Client: The target is a MafI family immunity protein, possibly one domain of it, from a family whose members protect bacteria against toxins. The binder is a nanobody, and both chains are numbered sequentially.
Target: MTRQDILTKIINNEKFSDSEYMVLADGFEDAFIGVTIKKPKRVIYDYWKCLDCIIKKEKIDFDDAIDFLEEFVEEDFGENTPIYIKKI
Starting binder: QVQLVESGGGLVQAGGSLRLSCAASGSSLRLYTVGWYRQAPGKQRELVAVIGPFGRTDYADSVEGRSTISSDNAKNTVYLQLSSLKPEDTAVYYCNAELYFSRLSGGEYDYWGQGTQVTVSS

Predicted complex (target, then binder):
């Protein structure tokens, strides 16, 4: 899945005024799930698939990838910051 | 948001050394690819060196073998050590931080410092 594929999905399913401020995390395209129903609209990513994206690109071990991702998901990019979901 | 402050520039004789510092606030540089760029008068800004969150480094050909980029996550600071300085190294040196792996849309997540002047006399 590409960044452009995700943008196309958002444009086809969301009002432009709701989607223009959404934050996408480049490199996590294969982890994309969808967007929230409630405003402000936020992109939703699968946490475990984000971890897989990092491991595949960087060829690092699981513990190093977890350490990075746990800190990364705590970054605040404003009210439209992506949401990361652990499927349990 | 990330704010970057460069320091360590100055006047130095050819053959000398300097260590440039890029101190960050607002977020941890641990999550960023941090680069040093330079711009001489009348020239385009060019990459000097870059370091990623996992310690991988890359250098421009013009400084390879006489520069070292390193990080100190505890001080939230990235360093550029320049040695065997030449007059052509004279430039304003800029620190850049770009969120590693994931570039976010909808905003400016590519941060620049104000620059520090390095002047190498012959």
């Amino acid at each position: 899945m590409t960044r452009q594929d995700i943008l196309t999905k958002i444009i086809n399913n969301e009002k432009f005024s709701d989607s223009e401020y959404m934050v996408l995390a480049d490199g996590f395209e294969d982890a994309f799930i969808g967007v929230t129903i409630k405003k402000p609209k936020r992109v939703i990513y699968d946490y475990w698939k984000c971890l897989d994206c990092i491991i595949k690109k960087e060829k690092i071990d699981f513990d190093d990838a977890i350490d990075f991702l746990e800190e990364f998901v705590e970054e605040d990019f404003g009210e439209n910051t992506p949401i990361y979901i652990k499927k349990i | 948001q990330v704010q970057l402050v460069e320091s360590g520039g100055g006047l130095v004789q050819a053959g000398g050394s300097l260590r440039l510092s890029c101190a960050a606030s607002g977020s941890s540089l641990r999550l960023y690819t941090v680069g040093w760029y330079r711009q001489a008068p009348g020239k385009q800004r060019e990459l000097v060196a870059v370091i990623g969150p996992f310690g991988r480094t890359d250098y421009a050909d013009s400084v390879e073998g006489r520069s070292t980029i390193s990080s100190d996550n505890a001080k939230n600071t990235v360093y550029l050590q320049l040695s065997s300085l030449k007059p052509e190294d004279t430039a304003v040196y800029y620190c850049n931080a770009e969120l590693y792996f994931s570039r976010l849309s909808g905003g400016e997540y590519d941060y620049w410092g104000q620059g520090t002047q390095v002047t190498v006399s012959s």
What does the site on the target look like?

Consultant: It is an oily patch with an acidic rim. F68 and F72 sit on a helix, V23, L24 and A25 form a strand, and F77 lies in a nearby loop. Around them are the acids E20, D26, E58, E71 and E75. Everything here is computed: the structures are models, and each effect is called from a prediction model's confidence in the interface, with no lab measurement behind it. Whether any of these designs really binds is unknown.

Client: Start with CDR3, the third binding loop: L to S at position 99 and S to L at position 102. Does this variant bind the target more tightly than the starting design does?

Consultant: Yes, more tightly, by prediction. The starting design has no reliable modelled placement, so there are no old contacts to compare. In the new model, S99 has no lasting contact, while L102 lightly touches the target's V23, L24 and D26. An oily side chain probably suits this strand better than serine, but the two substitutions are not separated. Both are carried forward.

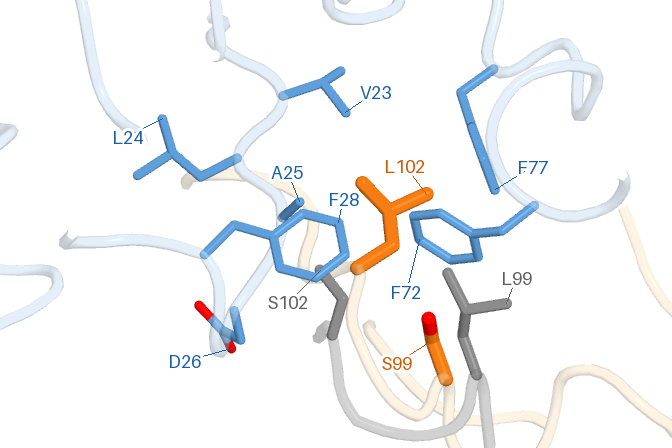
Close-up of S to L at 102 and L to S at 99, old side chains gray and new ones orange, with the target's V23, L24, A25, D26, F28, F72 and F77 in blue. Dashes in these pictures mark polar contacts in a single prediction; only those that persist from model to model count as bonds in the text.

Client: Next, L to G at position 31 in CDR1 and F to K at position 54 in CDR2. Do these weaken the interaction between the binder and the target?

Consultant: Yes, they weaken the predicted interaction greatly. In the best design so far, L31 lies against the target's F68, E71, F72 and E75, and F54 covers I54, E58, I60 and F68. With G31 and K54, the model finds no dependable placement. The likely reason is lost oily surface, since glycine has no side chain and lysine is charged. The pair can't be split, and neither is kept.

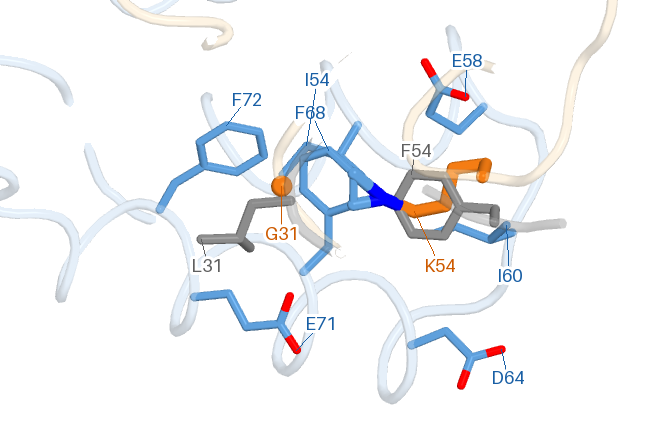
Close-up of F to K at 54 and L to G at 31, with the target's I54, E58, I60, D64, F68, E71 and F72.

Client: What about L to F at position 31 with R to G at position 56 in CDR2? Would that variant bind the target less well than the best design so far?

Consultant: Yes, far less well, by prediction. Before the change, L31 fills the space by F68, E71, F72 and E75, while R56 forms a salt bridge with the target's E58 and hydrogen-bonds to its backbone. Afterwards the pose is unreliable. Removing a positive charge that faces an acid is a plausible cause, though the share due to F31 is unknown. Both substitutions are dropped.

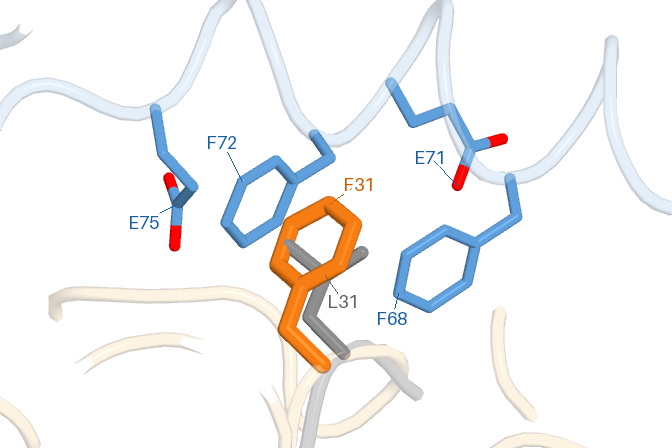
Close-up of L to F at 31, with the target's F68, E71, F72 and E75.

Client: Back in CDR3, take Y to P at position 100 and F to L at position 101. With respect to the target, does this variant bind more tightly than the best design so far?

Consultant: Yes, it is predicted to bind more tightly. Y100 leans on the target's F68 and F101 on F72. In the new model, P100 pairs backbone to backbone with D26 and rests on F72, while L101 reaches V23, A25, F72 and F77. The broader oily contact at 101 may explain the gain, but the two changes come together. Both are kept.

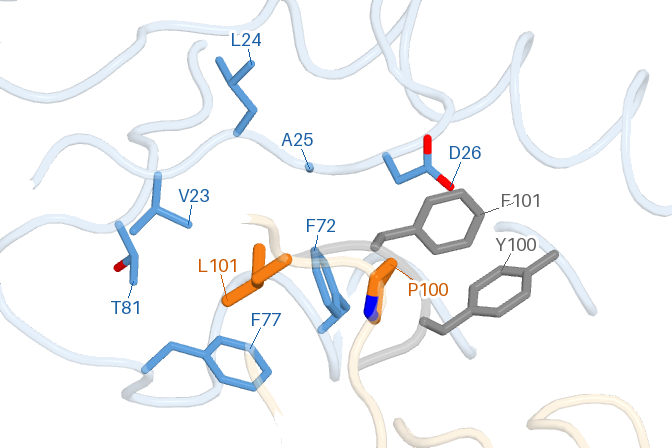
Close-up of F to L at 101 and Y to P at 100, with the old binder laid onto the new pose and the target's V23, L24, A25, D26, F72, F77 and T81.

Client: Now L to I at position 101 and S to K at position 105, also in CDR3. Does this variant bind the target more tightly than the best design so far does?

Consultant: No, just as tightly, by prediction. I101 keeps V23, F72 and F77 and trades A25 for L24. S105 only grazes the target's E20, whereas K105 forms a salt bridge and a backbone pairing with it. Leucine and isoleucine are alike in size and oiliness, which fits the small effect at 101. The new salt bridge brings no visible net benefit. L101 and S105 stay.

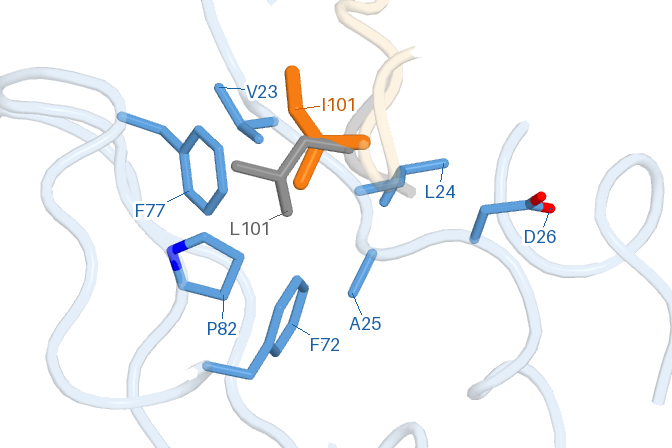
Close-up of L to I at 101, with the target's V23, L24, A25, D26, F72, F77 and P82.

Client: Consider three at once: S to A at position 28 and R to Y at position 30, both in CDR1, and L to P at position 102. Do they weaken the interaction between the binder and the target?

Consultant: Yes, the predicted interaction weakens greatly. S28 hydrogen-bonds to the target's E71, and R30 forms a salt bridge with the same acid while lying over F68. L102 covers R3 and D26 and pairs with L24 through the backbone. The variant has no trustworthy pose. Losing the positive charge beside E71 could contribute, but nothing isolates it from the other two changes. None is adopted.

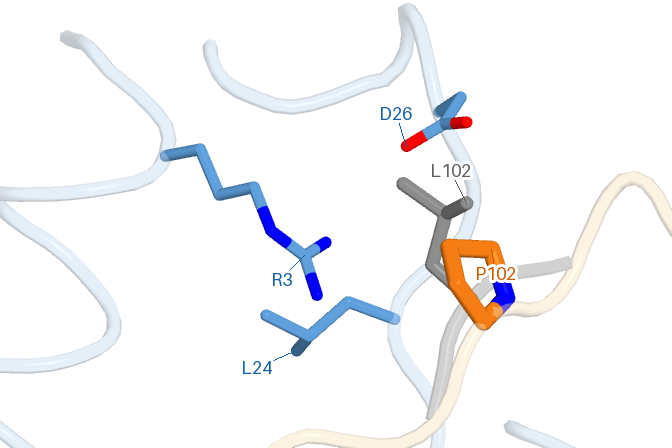
Close-up of L to P at 102, with the target's R3, L24 and D26.

Client: In CDR1 again, L to Y at position 31 and Y to Q at position 32. Would this variant bind the target less well than the best design so far?

Consultant: Yes, far less well, by prediction. L31 sits among F68, E71, F72 and E75, whereas Y32 makes only slight contact with F77. The model can't place the new pair reliably. L31 has much more contact to lose, so tyrosine's bulk and added polarity there are the likelier problem, though this is not proven. L31 and Y32 remain.

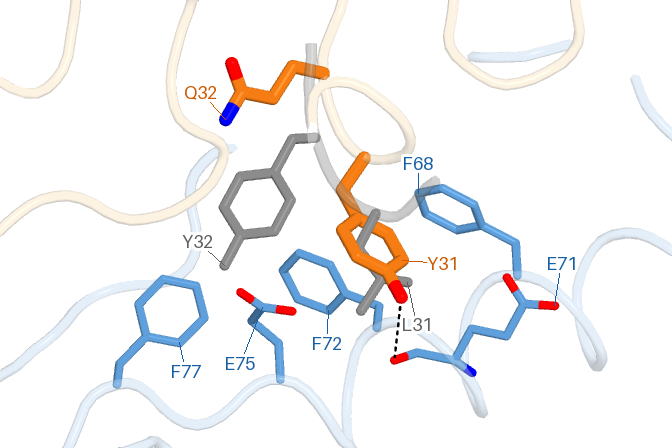
Close-up of L to Y at 31 and Y to Q at 32, with the target's F68, E71, F72, E75 and F77.

Client: Then S to T at position 27 and S to Q at position 28, at the start of CDR1. With respect to the target, does this variant bind more tightly than the best design so far?

Consultant: No, predicted binding is essentially unchanged. T27 keeps the hydrogen bond that S27 makes to the target's E75. S28 bonds to E71, while Q28 bonds to E75 through its backbone instead. Small polar contacts are exchanged for similar ones, which probably explains the flat result. The serines stay.

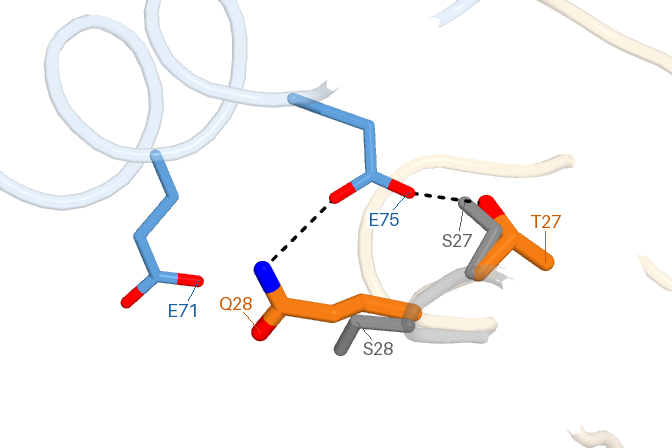
Close-up of S to Q at 28 and S to T at 27, with the target's E71 and E75.

Client: For CDR3, try P to I at position 100 and L to I at position 102. Does this variant bind the target more tightly than the best design so far does?

Consultant: Yes, more tightly, by prediction. P100 rests on F72; I100 does too and adds A25 and F28, keeping its backbone pairing with D26. I102 still covers D26 and pairs with L24, but loses L102's contact with R3. The extra oily contact at 100 may help, though neither change is tested alone. Both isoleucines are carried forward.

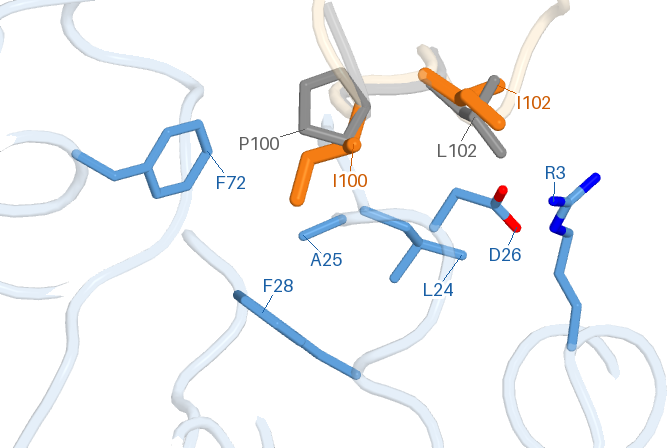
Close-up of P to I at 100 and L to I at 102, with the target's R3, L24, A25, D26, F28 and F72.

Client: Now I to P at position 100, combined with I to S at position 102. Do these weaken the interaction between the binder and the target?

Consultant: Yes, they plainly weaken the predicted interaction. P100 gives up A25 and F28 but gains F77, and keeps the D26 pairing. S102 keeps its backbone pairing with L24 and hydrogen-bonds to R3 and D26, in place of I102's oily contact with D26. Those polar bonds apparently don't repay the lost oily surface, although the two positions change together. I100 and I102 stay.

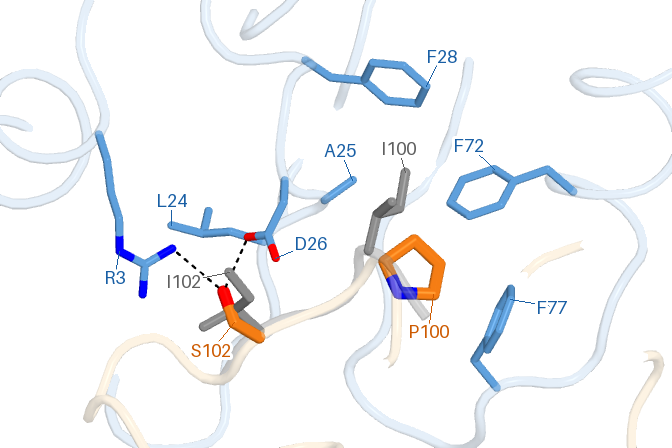
Close-up of I to P at 100 and I to S at 102, with the target's R3, L24, A25, D26, F28, F72 and F77.

Client: What of G to I at position 26 in CDR1 and F to L at position 54? Would this variant bind the target less well than the best design so far?

Consultant: Yes, less well, by prediction. G26 merely brushes E75, and I26 has no lasting contact. L54 still covers E58, I60 and F68 but loses the target's I54. Leucine is oily but lacks the flat ring of phenylalanine, which may matter here; the part played by I26 is unclear. Neither is kept.

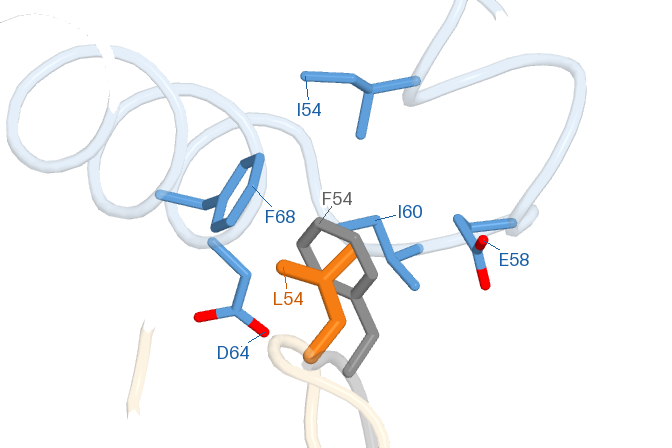
Close-up of F to L at 54, with the target's I54, E58, I60, D64 and F68.

Client: Take F to H at position 54 and I to W at position 102. With respect to the target, does this variant bind more tightly than the best design so far?

Consultant: No; predicted binding is much weaker. F54 covers I54, E58, I60 and F68, while I102 sits on D26 and pairs with L24. With H54 and W102 the pose becomes unreliable. Histidine has a ring but is more polar than phenylalanine, a poor match for an oily patch, and W102 may add to the harm. Both are dropped.

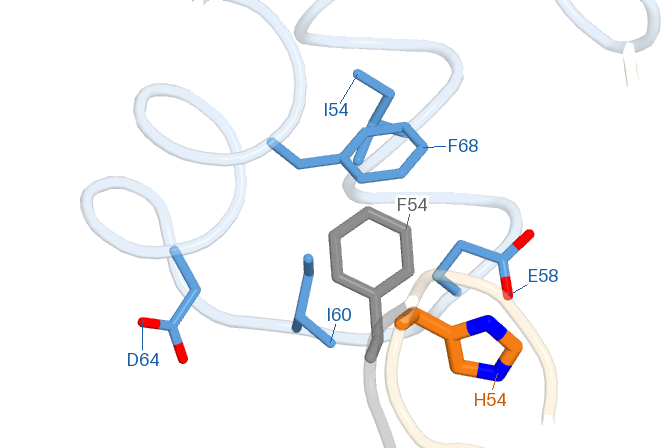
Close-up of F to H at 54, with the target's I54, E58, I60, D64 and F68.

Client: Another triple: L to F at position 31, Y to R at position 32 and L to I at position 101. Does it bind the target more tightly than the best design so far does?

Consultant: No, far less tightly, by prediction. Yet F31 touches the same four residues as L31. R32 loses Y32's slight contact with F77, and I101 keeps V23 and F77 but loses A25 and F72. Nearby, I100 gives up A25 and F28 and gains F77. These shifts don't clearly explain so large a drop. All three substitutions are rejected.

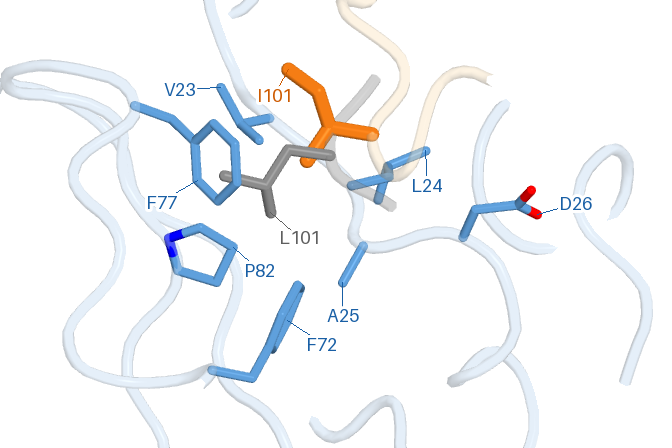
Close-up of L to I at 101, with the target's V23, L24, A25, D26, F72, F77 and P82.

Client: In CDR3, consider S to L at position 99, I to P at position 100 and R to P at position 103. Do they weaken the interaction between the binder and the target?

Consultant: No, the predicted interaction tightens. S99 has no lasting contact, whereas L99 lies against F77. P100 keeps D26 and F72 but loses A25 and F28, and P103 has less hold on V23 than R103. Two hydrogen bonds, from S27 to E75 and from S105 to the backbone of E20, also disappear. The new oily contact at 99 may outweigh these losses, though the three changes are inseparable. All three are carried forward.

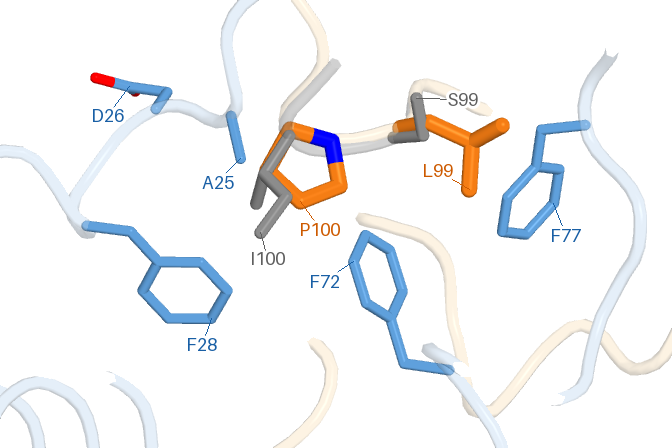
Close-up of I to P at 100 and S to L at 99, with the target's A25, D26, F28, F72 and F77.

Client: Next, R to Y at position 30, F to I at position 54 and L to F at position 99. Would this variant bind the target less well than the best design so far?

Consultant: Yes, far less well, by prediction. Y30 still covers F68 and E71, but a hydrogen bond to E71 replaces the salt bridge. I54 loses the target's I54, while F99 gains F72 and E75 beside F77. Losing R30's charge near an acid is one plausible cause, and the wider contact at 99 doesn't rescue the design. None is kept.

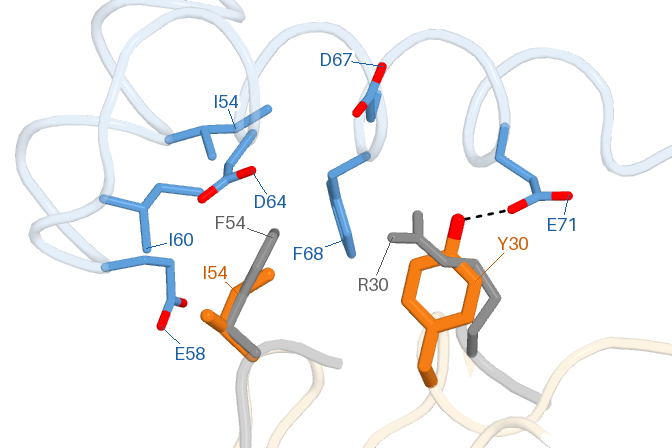
Close-up of F to I at 54 and R to Y at 30, with the target's I54, E58, I60, D64, D67, F68 and E71.

Client: And L to Y at position 101 with Y to H at position 109, near the end of CDR3? With respect to the target, does this variant bind more tightly than the best design so far?

Consultant: No; predicted binding is much weaker. Y101 actually gains contacts with F72, T81 and P82 and a hydrogen bond to Y84, while H109 loses Y109's hold on V23 and T81. The backbone pairing between S105 and E20 also goes. The loss at 109 may contribute, but the contacts don't settle why the drop is so large. L101 and Y109 stay.

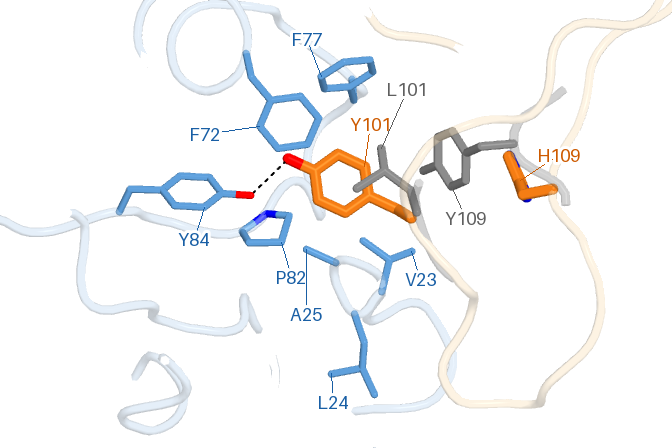
Close-up of L to Y at 101 and Y to H at 109, with the target's V23, L24, A25, F72, F77, P82 and Y84.

Client: That completes the set. Which design is best overall?

Consultant: The one carrying L99, P100, L101, I102 and P103. It is predicted to bind far better than the starting design, with a confident modelled interface.
Best design: QVQLVESGGGLVQAGGSLRLSCAASGSSLRLYTVGWYRQAPGKQRELVAVIGPFGRTDYADSVEGRSTISSDNAKNTVYLQLSSLKPEDTAVYYCNAELPLIPLSGGEYDYWGQGTQVTVSS

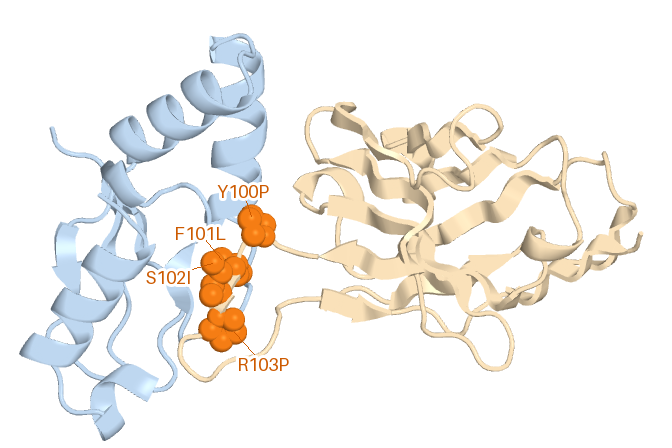
The whole final complex, target pale blue and binder pale orange, with the side chains that differ from the start as orange spheres.

Client: So what does this target want from a binder?

Consultant: The predictions favor oily side chains over the patch, with positive charges facing its acidic rim.

In CDR1, they favor L31 against F68 and F72; every design with G, F or Y there fares far worse, always alongside other changes. R30 suits E71, and both designs with Y30 do badly.

In CDR2, F54 is the best choice seen: K, H, L and I all appear in weaker designs, never alone. R56 pairs with E58, and its one replacement, G, comes with a large loss.

In CDR3, L99 and L101 supply oily contact, with I at 101 roughly neutral in one pairing. Position 100 accepts P or I depending on its neighbors, and both keep the backbone pairing with D26. Position 102 favors L or I; designs with P, S or W there do worse. L104, which covers L7, I10, M22 and L24, is never varied, and Y109 is best left alone.

What to avoid is polar or charged groups on the oily patch, and loss of the arginines at its rim. More contacts alone are no guarantee: K105 and Y101 both add them without a predicted gain. Since most substitutions are tested in groups, these are leanings to check one at a time.